# Side-chain recognition between a minibinder and a HicB family protein

The target was a HicB family protein from *Schleiferilactobacillus harbinensis*.

Target sequence: MSDKFIAYPAIFHPTHDARDLYLVKFPDLLHTFTEGYGLADAYLMASDVLAEMNYNQKDLPEPSNPKTFKLENEDFTAVVSANLSAKKRQLRRHVRKNVTIPADLATWAEDADINLSAALAEALAAKHKKMKS

Starting binder sequence: SEGRYRLQRRLRQIRSLLLMYASISEEDMERLSEVMEKLFEGEEISEDDFEFLRKFVDYASEALKDYPEEYQEIIKEAEELIEELQ

Modelled complex:
Amino acid sequence: MSDKFIAYPAIFHPTHDARDLYLVKFPDLLHTFTEGYGLADAYLMASDVLAEMNYNQKDLPEPSNPKTFKLENEDFTAVVSANLSAKKRQLRRHVRKNVTIPADLATWAEDADINLSAALAEALAAKHKKMKS
Amino acid sequence: SEGRYRLQRRLRQIRSLLLMYASISEEDMERLSEVMEKLFEGEEISEDDFEFLRKFVDYASEALKDYPEEYQEIIKEAEELIEELQ
Repeated sequence: MSDKFIAYPAIFHPTHDARDLYLVKFPDLLHTFTEGYGLADAYLMASDVLAEMNYNQKDLPEPSNPKTFKLENEDFTAVVSANLSAKKRQLRRHVRKNVTIPADLATWAEDADINLSAALAEALAAKHKKMKS
Repeated sequence: SEGRYRLQRRLRQIRSLLLMYASISEEDMERLSEVMEKLFEGEEISEDDFEFLRKFVDYASEALKDYPEEYQEIIKEAEELIEELQ
């Protein structure tokens, strides 16, 4: 099974400040914008935000033709690619935690062949989602 | 951690919005960069750092109040991440 890659046009806006800052946005995609210090950093940050904000989206819009973008003076466009599968792996990393649970539940879980790590992750995800909404 | 990564990226987005649509002082730019580097490197975030971040996102929310709601969604995510990491 191969990784999923996407590519979208971005607008790079040089700010001409002392930091050599570029502002980057993807007109096709919600919440997909960033900045970088210098062109190389801006390009890397563009790829990072492209993946971070979109790796969980089931339906992504068709990329626009960048010739249709309204550009300010000195803006330029570039097509930026990202690996969504790698970002999904990055943001779903697991850590080892030592926990104590009631002995009767531990015995039951073993007999029922319950994956404790998966059960804990699911319970925490549900609590986290409920508290955010 | 994932929370530190996400917070660092949300702060970068908020800084970008302030540069595009409002303002940010040179002092706040420098202080923010220091805290963002700590987040990235995994260094300890002090109570003074968290207080700075809370004030920064409160300022951003007010400064961007008349812009699309999607910007407030990013600011709210940053606020939640700050609380989670503290």

All structures and outcomes here are predictions, with no laboratory measurement behind them.

## Helix 1 and its flanking helices

The first variant, L17A, ranked far lower than the starting design. Leu17, on binder helix 1, had rested against the target's Phe33, a strand residue that alanine could scarcely reach. The lost hydrophobic packing probably mattered in this particular sequence, and leucine was retained.

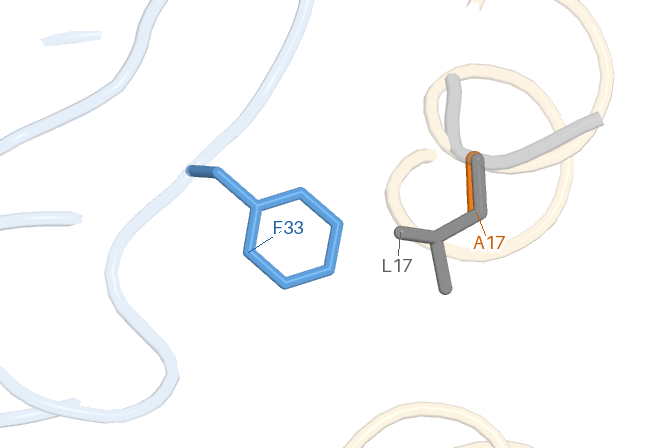
L17A beside target Phe33, with the old side chain in gray, the new one in orange and the target in blue. The close-ups each come from a single predicted structure, whose polar contacts are dashed; the description keeps to bonds found in a majority of the models.

E26V, on helix 2, was computed to be unfavorable. The binder's Glu26 had formed a salt bridge with Arg19 in a target loop, whereas valine found no lasting partner and the binder docked differently. The charge pair may have helped to set the orientation. The swap was dropped.

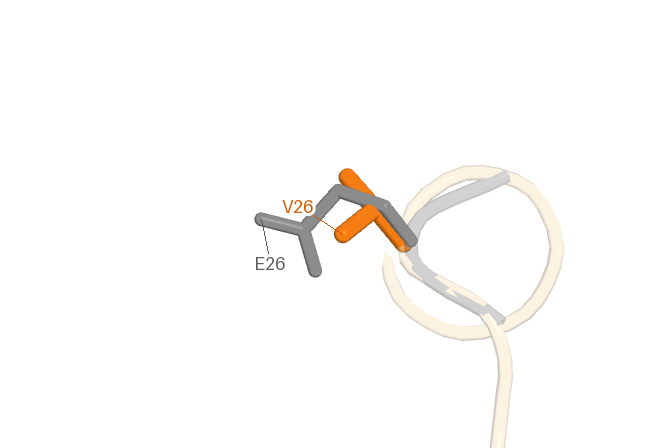
E26V, with the old binder laid onto the new pose and no target residue near enough to draw.

R12N/Q13M/E70F was expected to be a much weaker binder than the start. The binder's Arg12 had paired with target Asp41, lain against Glu35 and Met45, and hydrogen-bonded to the Glu35 backbone. Its neighbor Gln13 had bonded to the backbone of target His31 and Phe33, while Glu70, on helix 4, leaned on that histidine. The variant could not be placed reliably and was discarded. Asparagine lacks arginine's reach and charge, and methionine lacks glutamine's amide, but no single swap could be blamed.

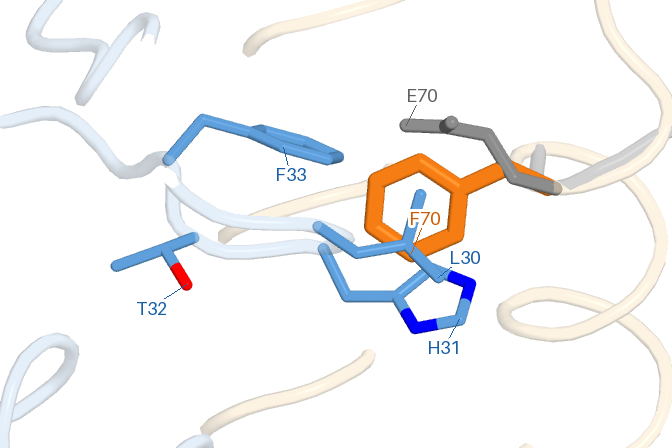
E70F, with the variant laid onto the earlier pose, near target Leu30, His31, Thr32 and Phe33.

R10N/M29P ranked lower, leaving the starting design as the current lead. The binder's Arg10 lost its salt bridge to target Glu52, and position 29 lost its packing against target Arg19. The binder shifted, its Tyr5 trading a hydrogen bond with target Asp48 for one with Glu52. Either lost contact could have contributed, as could proline's tendency to disrupt a helix.

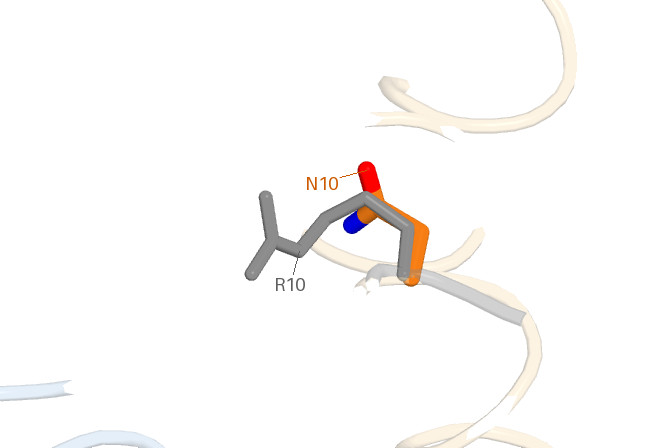
R10N, with the old binder superposed on the new pose and no target residue within drawing range.

E2M/S16A/M29K ranked higher and became the current lead. The binder's Met2 lay against target Leu91, as glutamate had. Ser16 had packed against target Glu35, while Ala16 only grazed Leu23, Thr34 and Glu35. On helix 2, Lys29 gave up methionine's contact with target Arg19 and brushed Asp17. These contacts offered no clear explanation, although alanine's preference for helices or a positive charge near Asp17 might have helped.

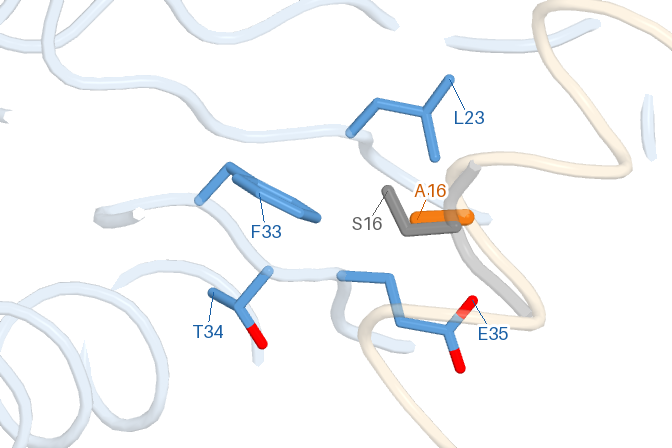
S16A with target Leu23, Phe33, Thr34 and Glu35.

## The target helices around Asp48 and Leu91

M2E/I45L ranked about level with the current lead and was not adopted. Binder position 2 touched target Leu91 with either side chain, and loop position 45 had no persistent target contact before or after. Unless the two swaps offset each other, Met2 had probably contributed little to the preceding gain.

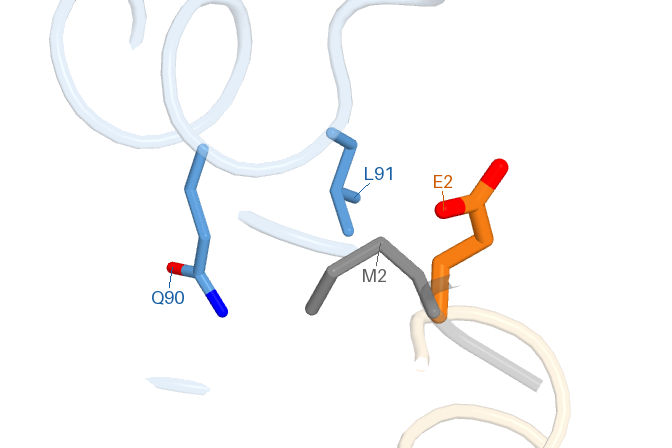
M2E near target Gln90 and Leu91.

For R9K/E37R/E70D, the computed effect was unfavorable, and the lead stood. Lys9 preserved the binder's salt bridge to target Asp48 and its contact with Glu52, but lost arginine's packing against Met45. Asp70 added a hydrogen bond to target His31, yet nearby on helix 4, Glu73 and Ile74 let go of that histidine and Tyr71 left target Phe33. Binder position 37 stayed out of steady contact. Poorer packing along either helix 1 or helix 4 could have accounted for the decline.

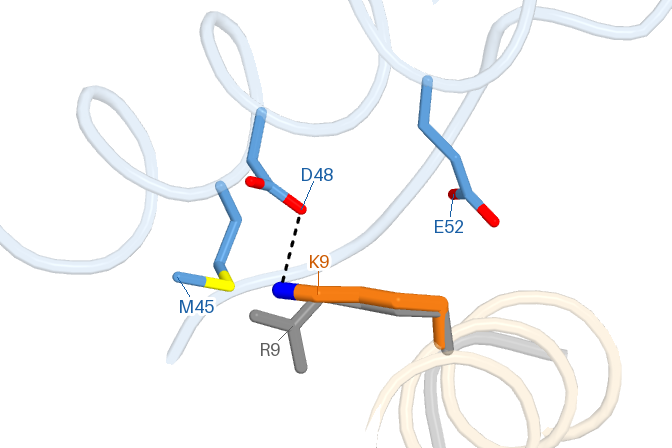
R9K among target Met45, Asp48 and Glu52.

Y5S/R9K/R12H was expected to give a weaker binder and was set aside. Serine kept none of binder Tyr5's contacts, which included hydrogen bonds to target Asp48 and Lys87 and packing against Leu91. Lys9 paired with target Asp48 and Glu52 but also approached the like charge of Lys87. His12 held target Glu35 while losing arginine's links to Asp41 and Met45, and helix 4 loosened from target His31. Together, the shorter side chains seemed less able to span this acidic surface.

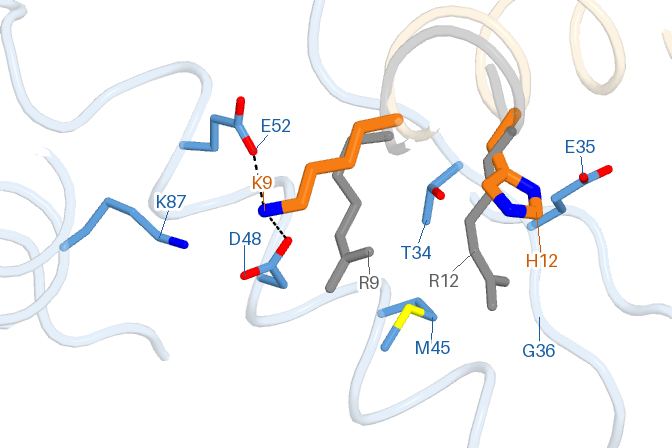
R12H and R9K with target Glu35, Met45, Asp48, Glu52 and Lys87.

R6N/L17W ranked far below the current lead and went no further. The binder adopted a different pose, in which Asn6 hydrogen-bonded to target Tyr37, whereas Arg6 had bonded to target Tyr55. Trp17 made no sustained contact in place of leucine's with target Phe33. The bulky indole may have fitted poorly there, though its effect was not isolated.

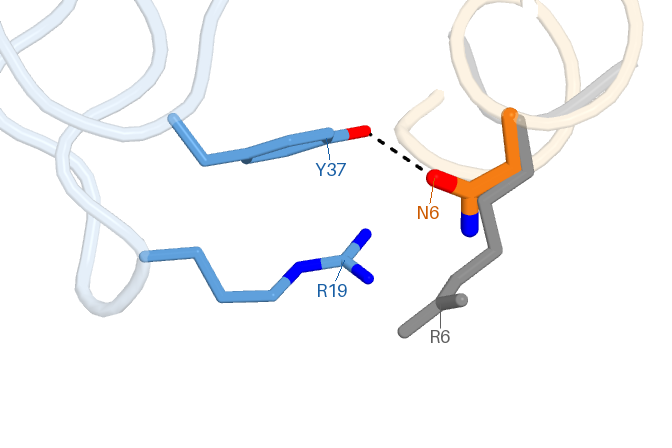
R6N near target Arg19 and Tyr37, with the old binder laid onto the new pose.

## The target strand from Phe33 to Tyr37

L17A, now made in the current lead, left the ranking essentially unchanged and was not kept. Once again the binder's alanine only skimmed target Phe33, where leucine had packed. This time binder Glu70 gained a hydrogen bond to the backbone of target His31. That bond, or the E2M/S16A/M29K background, may have compensated for a swap that had been very costly in the starting design.

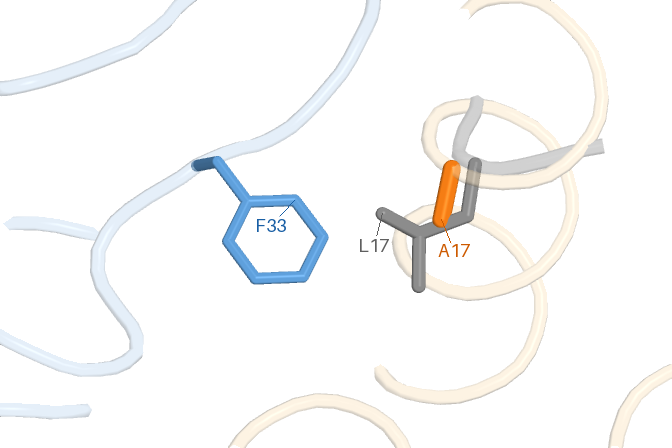
L17A in the current lead, beside target Phe33.

R15Y was computed to be strongly unfavorable. On binder helix 1, Arg15 had lain against target Glu35 and Tyr37, making a salt bridge with the first and a hydrogen bond with the second. With tyrosine, no dependable binding arrangement emerged. Because the swap stood alone, it pointed to a need for arginine's charge or flexible reach, neither of which a neutral ring supplies. Arg15 stayed.

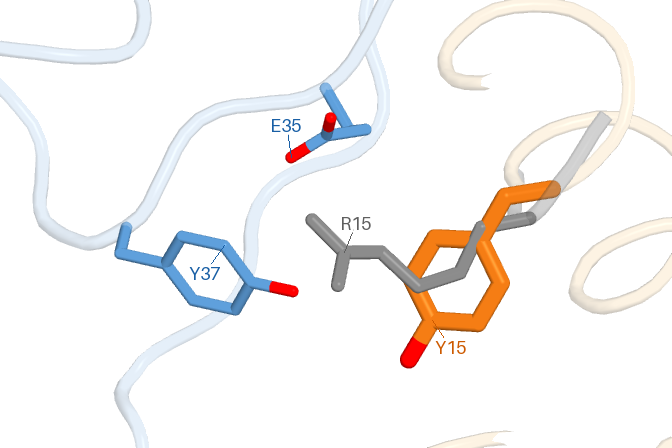
R15Y with target Glu35 and Tyr37.

## The start of helix 1 and the outer surface

R6F ranked higher and was carried forward. The binder gave up Arg6's hydrogen bond to target Tyr55, and Phe6 settled against target Glu52 and Leu91, while binder Tyr5 and Arg9 withdrew from Glu52. The ring plausibly suited the nonpolar surface formed by leucine and the methylene groups of glutamate. Helix 2 also engaged more closely, with Lys29 forming a salt bridge to target Asp17 and Ser33 touching target Arg19 and hydrogen-bonding to Tyr37. Some of the benefit may therefore have arisen far from the swap.

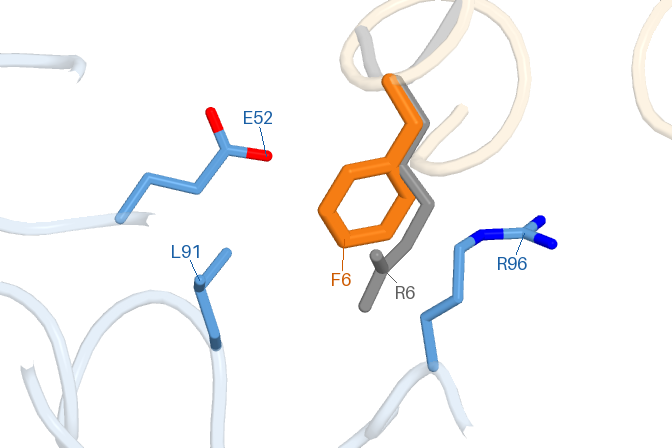
R6F with target Glu52, Leu91 and Arg96, the old binder overlaid on the new pose.

With K55D, a weaker binder was expected, so lysine remained. Neither residue at this helix 3 position held a steady contact with the target, leaving the result unexplained by the interface. Aspartate's poor helix propensity was one possible cause.

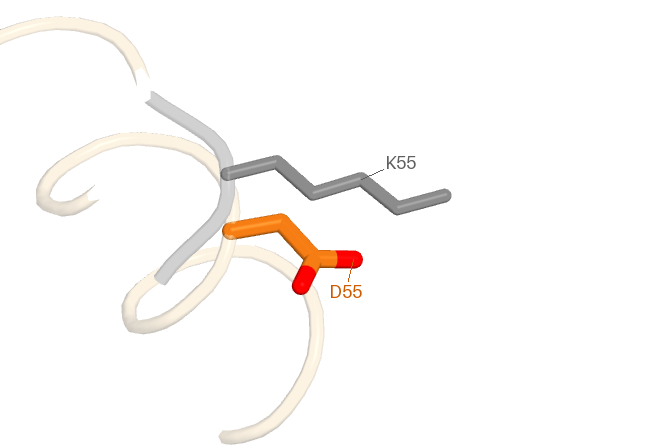
K55D, with no target residue close enough to show.

Q8E/P68M was computed to be favorable, and both swaps entered the current lead. Neither position 8 on helix 1 nor position 68 in a binder loop engaged the target consistently, before or after. Elsewhere, binder Arg15 gained packing against target Leu21, and binder Ser33 against target Tyr37. An indirect adjustment of the helices was plausible, but neither swap could be credited alone.

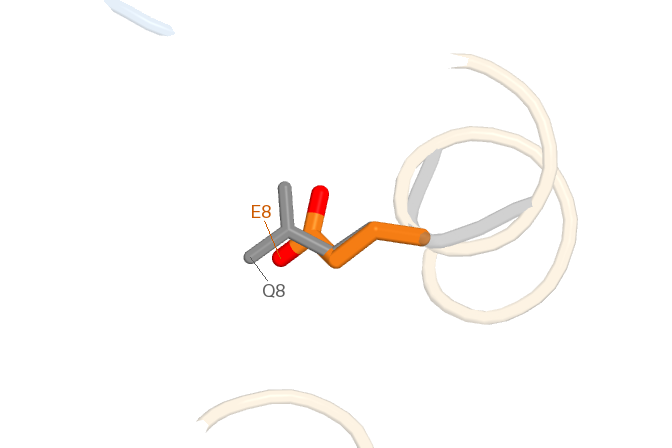
Q8E, with the old binder laid onto the new pose and no target residue near enough to appear.

## Around target His31 and Glu35

M36K/E70S made no appreciable difference to the ranking, and the lead was unchanged. On helix 2, Met36 had only grazed target Glu35 and Tyr37, whereas Lys36 formed a salt bridge with Glu35. Ser70 maintained the contact with target His31, and binder Arg15 lost its packing against target Leu21. The new charge pair may have added little because Arg15 already served that glutamate in the lead.

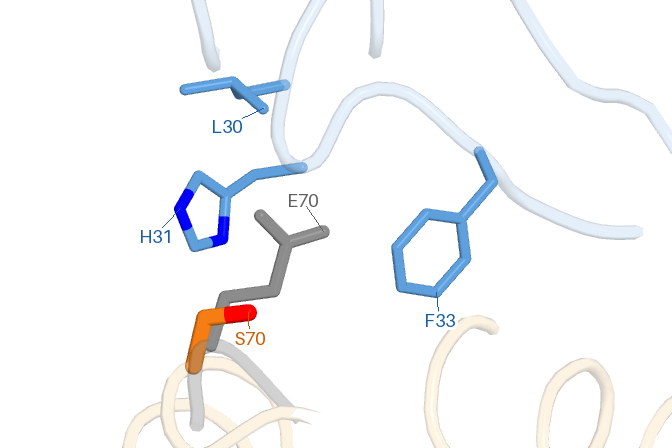
E70S near target Leu30, His31 and Phe33.

Q13V/R15H ranked far lower than the current lead. The binder's Val13 still touched target Phe33 but could not reproduce glutamine's hydrogen bonds to the target backbone. His15 hydrogen-bonded to target Glu35, without arginine's salt bridge or its contacts with Tyr37 and Leu21. Helix 2 gained some contacts and lost others, and binder Ile74 left target Phe33. The result agreed with earlier variants at both positions, though it did not separate them.

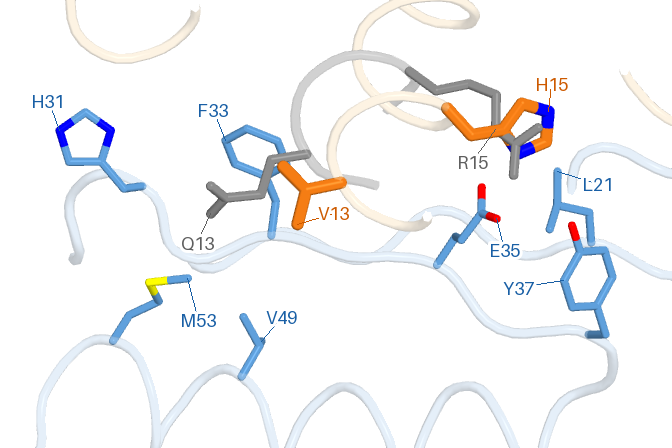
R15H and Q13V with target Leu21, His31, Phe33, Glu35 and Tyr37.

## The interface as a whole

The best design overall was the lead reached with Q8E/P68M. It carried E2M/R6F/Q8E/S16A/M29K/P68M, ranked far higher than the start and had a confidently predicted interface.

Final binder sequence: SMGRYFLERRLRQIRALLLMYASISEEDKERLSEVMEKLFEGEEISEDDFEFLRKFVDYASEALKDYMEEYQEIIKEAEELIEELQ

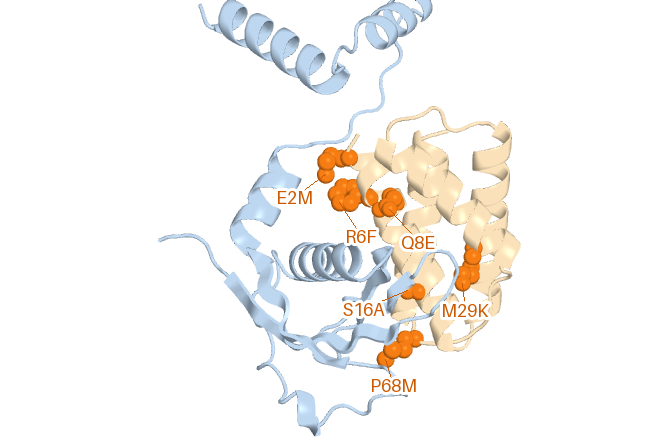
The final complex, with the target in pale blue, the binder in pale orange and side chains that differ from the start as orange spheres.

The predictions favored a binder whose helix 1 met the target's acidic residues with arginines: Arg9 to Asp48, Arg10 to Glu52, Arg12 to Asp41 and Arg15 to Glu35. They also favored retaining the binder's Tyr5 hydroxyl for target Asp48 and Lys87, and its Gln13 amide for the target backbone at His31 and Phe33. The case for Arg15 was the most direct, since the others changed only in combinations.

Among the binder's nonpolar side chains, phenylalanine at position 6 was preferred to arginine beside target Leu91, while the value of Leu17 against target Phe33 depended on the surrounding sequence. On the flanks, Lys29, Glu30 and Ser33 of helix 2 offered polar partners to target Asp17, Arg19 and Tyr37, and Tyr71 and Ile74 of helix 4 covered target Phe33. Binder positions 2, 36 and 70 appeared to allow some variation.

The predictions argued against shortening or neutralizing the four charge-pairing arginines and against replacing Gln13 with a nonpolar residue. They also disfavored valine at binder position 26, aspartate at 55, and the combinations containing tryptophan at 17 or proline at 29.